User: The target is anhydro-N-acetylmuramic acid kinase from Actinomycetes.

Target sequence: MTKFHAIHTERLILRPLRQDDRAAVVRIQSDPETNRYNADPPDADQAGKQFEYWLSHWAEHGYGYFAVVEAATGEVVGVGGVQSKEMHDEKLLNLYYRFRASSWGKGYATEMAEAAVEWAEREVPERPVVISVALINKPSRRVAEKLGFKPYSEEDYQGQRSIHYRR

Starting minibinder: MRRSDFRLGGFSEFELYELAREEAEKLRNLRGVTVKQYLRILARRLKERILREMRSAGDDVTDAAVYKVVRDYYSINVQIN

Modelled complex:
Amino acid sequence: MTKFHAIHTERLILRPLRQDDRAAVVRIQSDPETNRYNADPPDADQAGKQFEYWLSHWAEHGYGYFAVVEAATGEVVGVGGVQSKEMHDEKLLNLYYRFRASSWGKGYATEMAEAAVEWAEREVPERPVVISVALINKPSRRVAEKLGFKPYSEEDYQGQRSIHYRR
Amino acid sequence: MRRSDFRLGGFSEFELYELAREEAEKLRNLRGVTVKQYLRILARRLKERILREMRSAGDDVTDAAVYKVVRDYYSINVQIN
């Protein structure tokens, strides 16, 4: 199994999740502010289960959601990237991200996602990258559009009106 | 609390998540509900399935326990931005 080399962008380091990231990731995932568009926000226990599932995905597949590290500070400021998913009988890569609120407004979501999608299209070309965005989450719809993703479906997806994008 | 020790109706946590996934797939065309309503529907379906197929006495198969399983499953498996 090949060692994953961290991806460096202008301001971010995207690296595999590791056990030491648990506290930072749980804090980000369970923060009410970061969940403002989520109708059923995870509590800390559920965020811990998310983290463990994401770690197991790295162990099984050799890729997954990254710890997103701000290079200038060395701090984990977010979690995100691509992860294998099956939706409506299609095998795809799910593009996902969540950043701590104090790091919003810096263009980090777009910067991370561009690098992650470029990696995914090069290294896992058999799975198209899809981003699913709640209809009310206008900032993330703008991120998808900036990345050149196009909407291809809109539906009630597991209780939440969502737009699915691909490129 | 370790995930591998939890059981409901004689099913392990992993088995419960697989059952939840199967029931969620049967709801793929469900429309016009909130996330809260969706979770309640999924929990009702999962409870009915557990009670039909359970491997032990079902005294532990309560609405609250099944709803928690469904919420945990949803948290792990719904990655919408």

Expert: Every structure and binding outcome here is computed, and none is measured.

User: What do the binder edits p.Tyr17Leu and p.Ile76Leu do?

Expert: They are predicted to be tolerated, without gain, so the starting design remains the incumbent. Binder Tyr17 only grazes target Lys49, leaving little to lose. Leu76 keeps isoleucine's contact with target Tyr53 while trading Lys49 for Gln50.

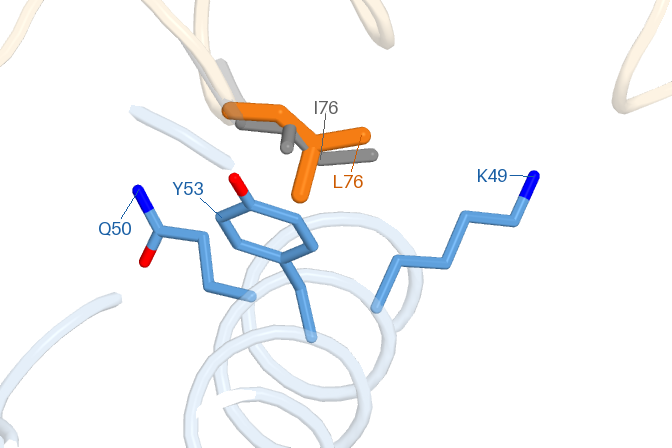
The edit p.Ile76Leu, old side chain gray and new orange, with target Lys49, Gln50 and Tyr53 in blue. These views use one predicted model apiece and draw its polar contacts as dashes; the text goes by what most predictions agree on, which may be fewer bonds.

User: And p.Thr34Ser with p.Val78Arg?

Expert: Predicted affinity is about level, and the incumbent stays. Either residue at binder position 34 merely brushes target Gly159. Val78 rests against target Gln158, whereas arginine hydrogen-bonds to Asn38 and Gln160. The like charge of nearby target Arg98 may offset that gain.

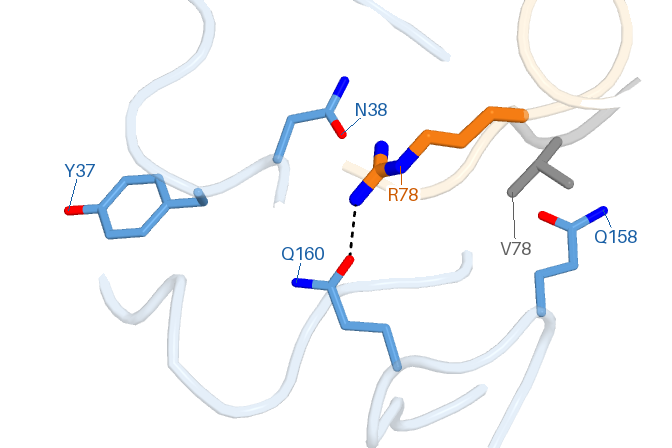
The edit p.Val78Arg near target Asn38, Gln158 and Gln160.

User: What about p.Val35Thr and p.Tyr38Thr?

Expert: This step is predicted to impair binding and is dropped. Binder Thr35 keeps valine's contact with target Ala39 and hydrogen-bonds to the Gly159 backbone. Thr38, however, seems too short to replace the tyrosine ring lying against target Gln158 and Gly159.

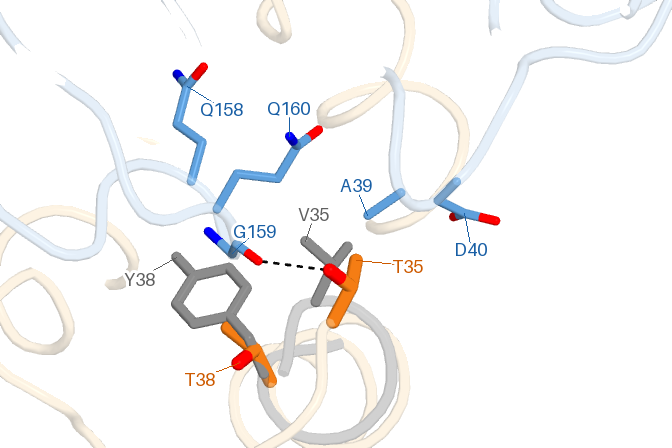
The edits p.Val35Thr and p.Tyr38Thr beside target Ala39, Gln158 and Gly159.

User: How do p.Arg28Glu, p.Asn77Phe and p.Val78Arg fare?

Expert: Together they are predicted to improve binding, giving a new incumbent. Binder Glu28 adds a hydrogen bond to the existing contact with target His88. Phe77 replaces a scarcely engaged asparagine and sets its ring against target Tyr53, a suitable aromatic partner. Arg78 again reaches target Asn38 and Gln160. Since that edit brings no gain in its earlier pairing, the others may matter, but neither is isolated.

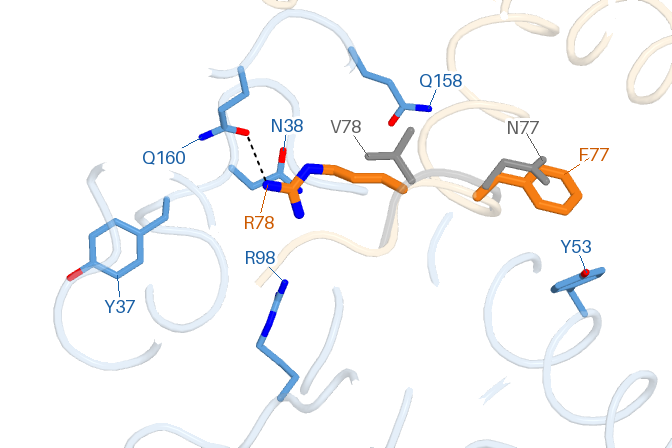
The edits p.Val78Arg and p.Asn77Phe with target Asn38, Tyr53 and Gln160.

User: What follows from p.Phe77Arg, p.Arg78Asp and p.Gln79Arg?

Expert: Predicted affinity is lower, so the incumbent stands. Binder position 77 leaves target Tyr53 for Gln158, and the short Asp78 meets target Lys85 instead of Asn38 and Gln160. Arg79 gives up glutamine's side-chain hydrogen bonds to target Tyr65 and Asn94, and may be repelled by Arg98.

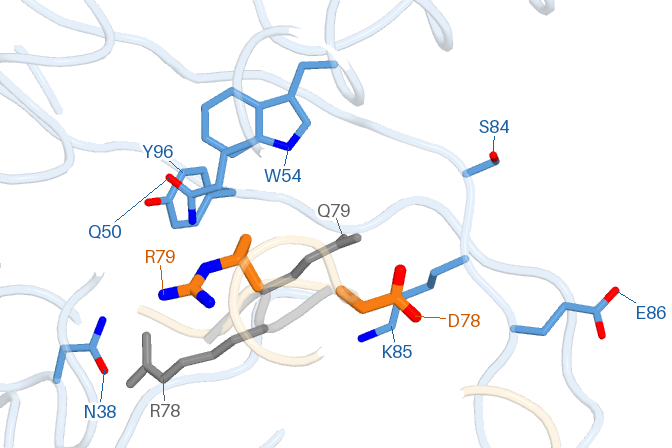
The edits p.Gln79Arg and p.Arg78Asp near target Asn38, Lys85 and Tyr96.

User: And p.Leu39Lys with p.Tyr74Met?

Expert: The pair is predicted to be advantageous and joins the incumbent. Binder Leu39 offers only hydrocarbon to the acidic target Asp40, while lysine forms a salt bridge. Met74 largely relinquishes tyrosine's contacts with target Asp40 and Gln158. Elsewhere, binder Arg21 and Glu25 engage target Glu86 and His88, though binder Lys68 and Arg71 lose salt bridges. The new charge pairing plausibly helps, but the edits cannot be credited separately.

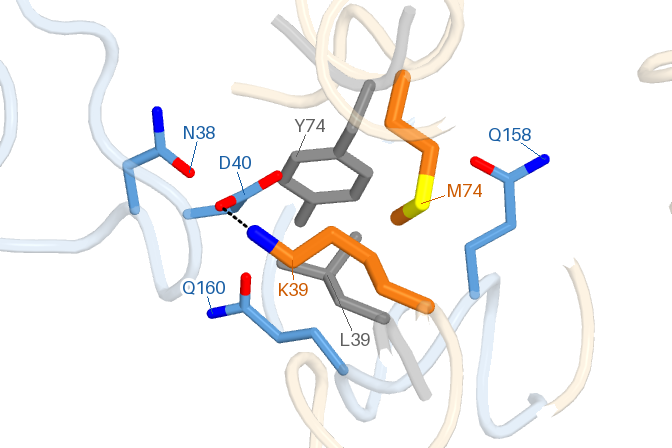
The edits p.Tyr74Met and p.Leu39Lys beside target Asp40 and Gln158.

User: What do p.Tyr38Leu and p.Ser75Leu do?

Expert: They are predicted to diminish binding and are not kept. Binder Leu38 still meets target Gln158. Leu75 adds contact with target Lys49 but cannot make serine's side-chain hydrogen bond to Gln50. Backbone hydrogen bonds from binder Gly32, Arg78 and Gln79 also disappear, suggesting a wider shift in fit.

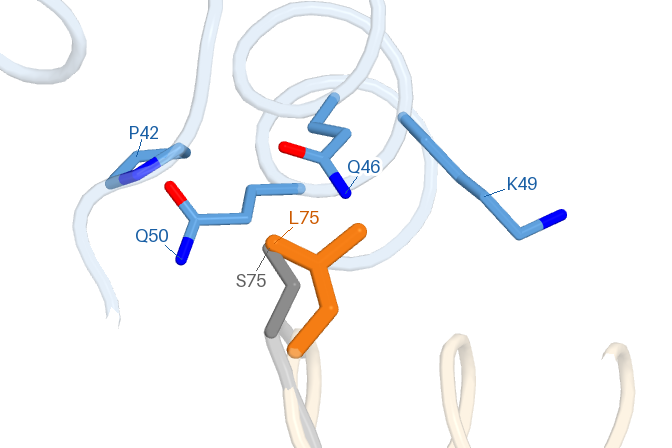
The edit p.Ser75Leu among target Gln46, Lys49 and Gln50.

User: How about p.Lys68Tyr and p.Ile80Asn?

Expert: This step is predicted to be damaging, and the incumbent holds. Binder Tyr68 removes a like charge near target Lys49 but finds no stable partner. Asn80 hydrogen-bonds to target Ser162 yet loses isoleucine's contacts with Tyr157 and Gln160, so nonpolar bulk may suit this site better.

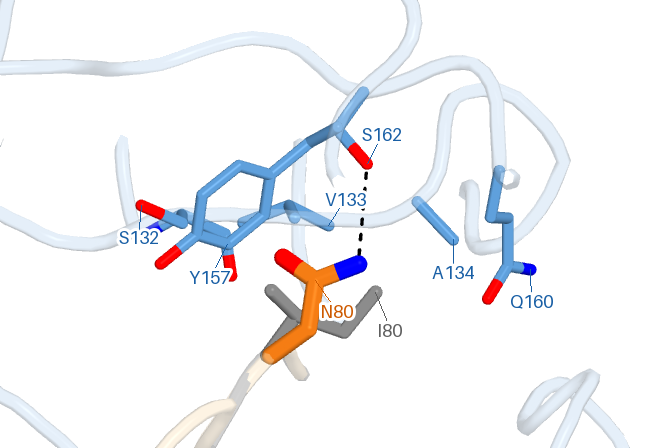
The edit p.Ile80Asn with target Tyr157, Gln160 and Ser162.

User: What happens with p.Tyr38Arg, p.Met74Glu and p.Arg78Met?

Expert: Predicted affinity is far lower, and all are discarded. Binder position 38 shifts from target Gln158 to Gly159, while position 74 stays peripheral. Met78 loses arginine's hydrogen bonds to target Asn38, Lys85, Gln158 and Gln160, suggesting that length without the polar tip is insufficient.

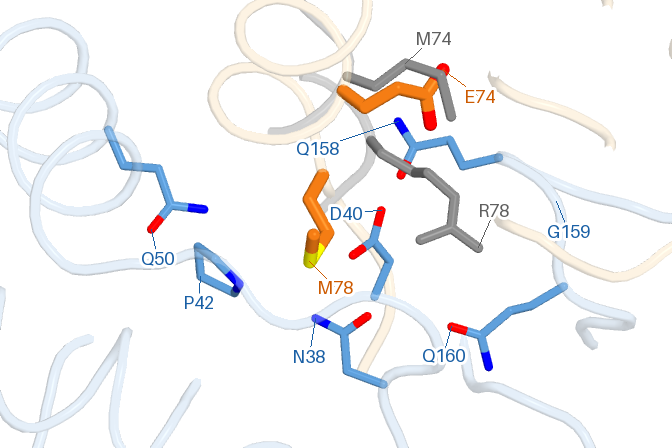
The edits p.Arg78Met and p.Met74Glu near target Asn38, Gln158 and Gln160.

User: And p.Ala24Leu, p.Ile76Ala and p.Arg78Phe?

Expert: They are predicted to impair binding severely, leaving the incumbent in place. Binder position 24 has little contact either way. Ala76 seems too small to cover target Lys49 and Tyr53 as isoleucine does. Phe78 still lies against target Gln158, but arginine's hydrogen bonds are gone.

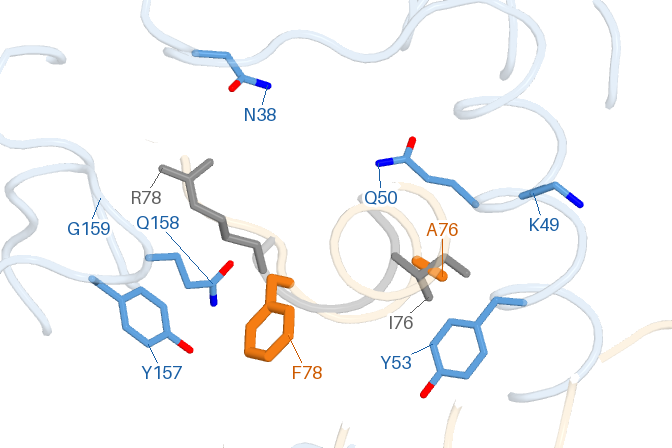
The edits p.Arg78Phe and p.Ile76Ala with target Lys49, Tyr53 and Gln158.

User: What of p.Ile76Leu, p.Gln79Met and p.Ile80Lys?

Expert: The combination is predicted to be highly damaging and is set aside. Local contacts explain this poorly, since each new side chain remains well engaged. Binder Met79 does lose glutamine's hydrogen bond to target Tyr65, and Lys80 brings a possibly costly charge into isoleucine's site by target Ser132 and Tyr157. Binder Arg21 and Glu25 also release target Glu86 and His88.

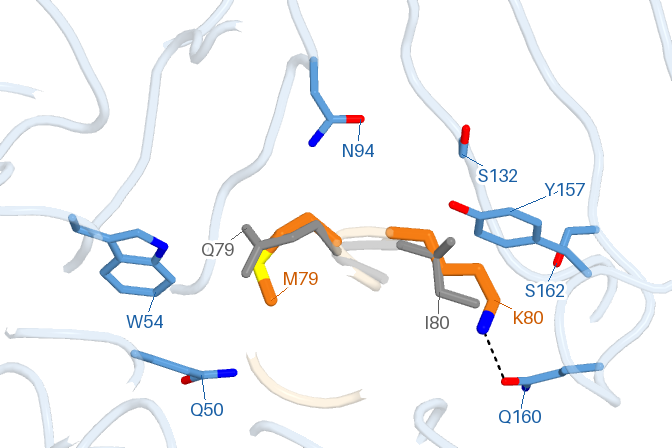
The edits p.Ile80Lys and p.Gln79Met near target Asn94, Ser132 and Tyr157.

User: How do p.Val35Ser and p.Tyr38Phe compare?

Expert: Predicted affinity is essentially unchanged, so neither is adopted. Binder Ser35 exchanges some of valine's nonpolar contact for hydrogen bonds to the target backbone at Gln158 and Gly159. Phe38 still leans on target Gln158, suggesting that tyrosine's hydroxyl is dispensable.

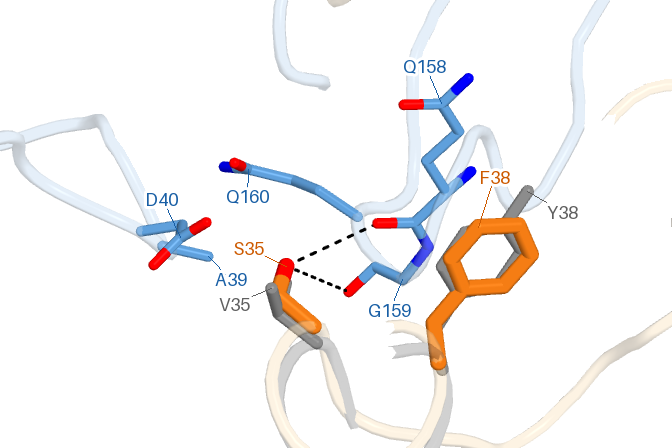
The edits p.Val35Ser and p.Tyr38Phe beside target Asp40, Gln158 and Gly159.

User: And p.Glu28His with p.Ser75Ile?

Expert: This step is predicted to be tolerated, without displacing the incumbent. Binder His28 loses glutamate's hydrogen bond to target His88. Ile75 loses serine's side-chain bond to target Gln50 but reaches Pro42, perhaps in compensation. Neither bond appears essential.

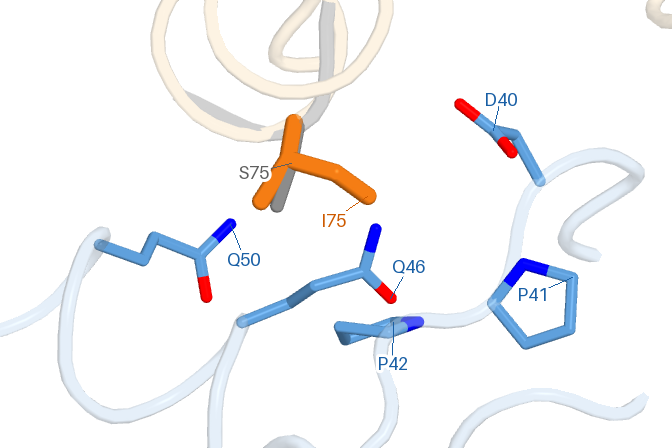
The edit p.Ser75Ile among target Pro42, Gln46 and Gln50.

User: What do p.Tyr73Arg and p.Asn81Asp do?

Expert: They are predicted to diminish binding greatly and are rejected. The variant cannot be placed reliably, so its contacts are unknown. In the incumbent, Tyr73 only skims target Gln158, whereas Asn81 hydrogen-bonds to the target backbone at Leu95, Tyr97 and Ser132. Aspartate lacks the amide's hydrogen-bond donor and adds charge, which could disrupt this network, though the other edit may contribute.

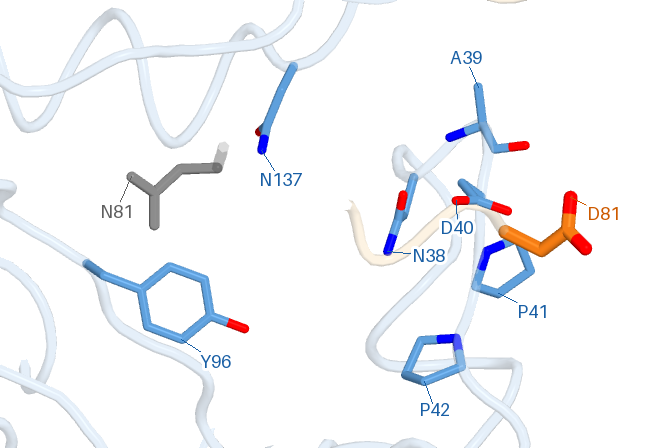
The edit p.Asn81Asp, with the variant overlaid on the incumbent's pose, near target Tyr96 and Asn137.

User: How about p.Val35Thr and p.Tyr38Ile?

Expert: Predicted affinity is lower, and the incumbent stays. Binder Thr35 gains hydrogen bonds to the target backbone at Gln158 and Gly159, but Ile38 hardly reaches those residues. As with threonine there, losing the ring's contact with target Gln158 is a plausible cost.

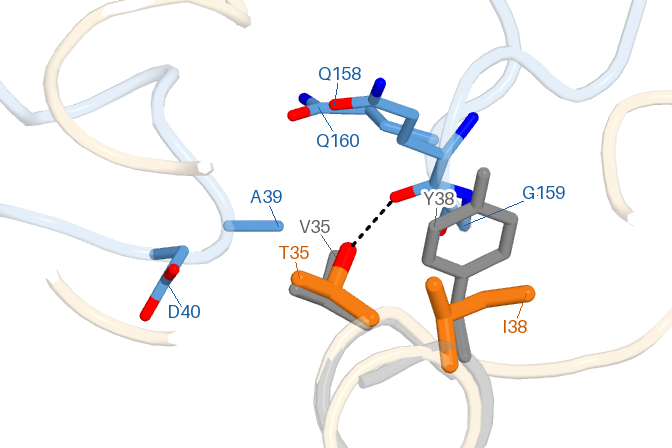
The edits p.Val35Thr and p.Tyr38Ile beside target Asp40, Gln158 and Gly159.

User: And p.Arg78Pro with p.Ile80Val?

Expert: The pair is predicted to be very damaging and is dropped. Binder Pro78 loses arginine's hydrogen bonds and may distort the end of the helix. Val80 keeps isoleucine's contacts with target Ser132 and Tyr157, but loses Gln160 and the backbone bond to Arg98.

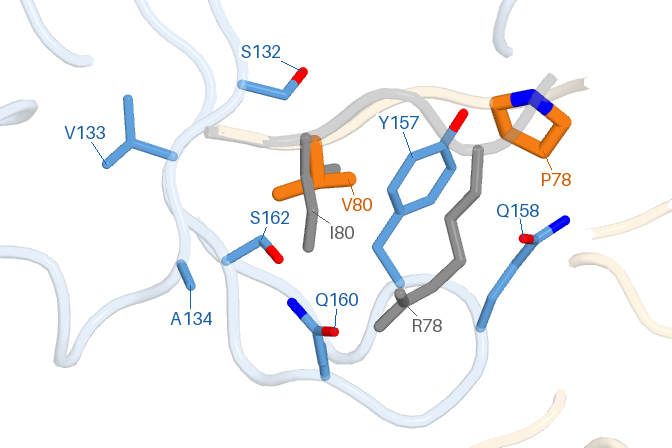
The edits p.Ile80Val and p.Arg78Pro near target Ser132, Tyr157 and Gln160.

User: Which design is best overall?

Expert: It is the incumbent carrying p.Arg28Glu, p.Leu39Lys, p.Tyr74Met, p.Asn77Phe and p.Val78Arg. Its predicted affinity is far higher than the starting design's, and its interface is confidently modelled.

Final sequence: MRRSDFRLGGFSEFELYELAREEAEKLENLRGVTVKQYKRILARRLKERILREMRSAGDDVTDAAVYKVVRDYMSIFRQIN

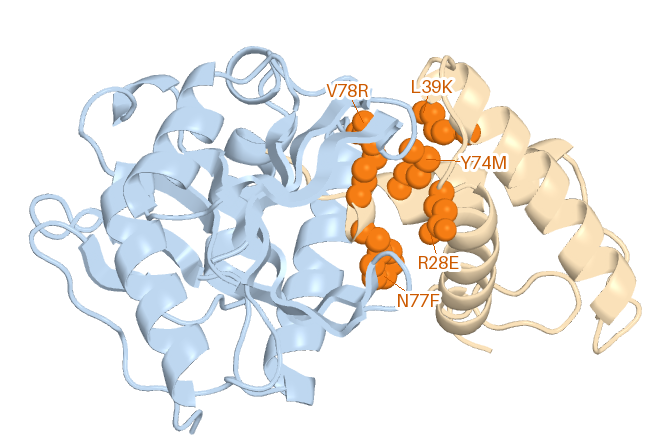
The final complex, target pale blue and binder pale orange, with side chains that differ from the start as orange spheres.

User: What does this target want from a binder?

Expert: The predictions favor a closely fitted binder C-terminus: Arg78 hydrogen-bonding to target Asn38, Gln158 and Gln160, Gln79 meeting target Tyr65, nonpolar Ile80 against target Tyr157, and the neutral amide of Asn81 bonding to the target's strand backbone. Nearby, they favor hydrophobic Ile76 and Phe77 against target Tyr53. On the binder's second helix, they favor an aromatic ring at 38 beside target Gln158 and a positive charge at 39 facing target Asp40. Binder positions 28, 35 and 75 allow some variation.

They disfavor replacing binder Arg78, shrinking Ile76, removing the ring at 38, putting polar or charged side chains at 80, and making 81 acidic. Because every step combines edits, these preferences for individual positions remain inferences.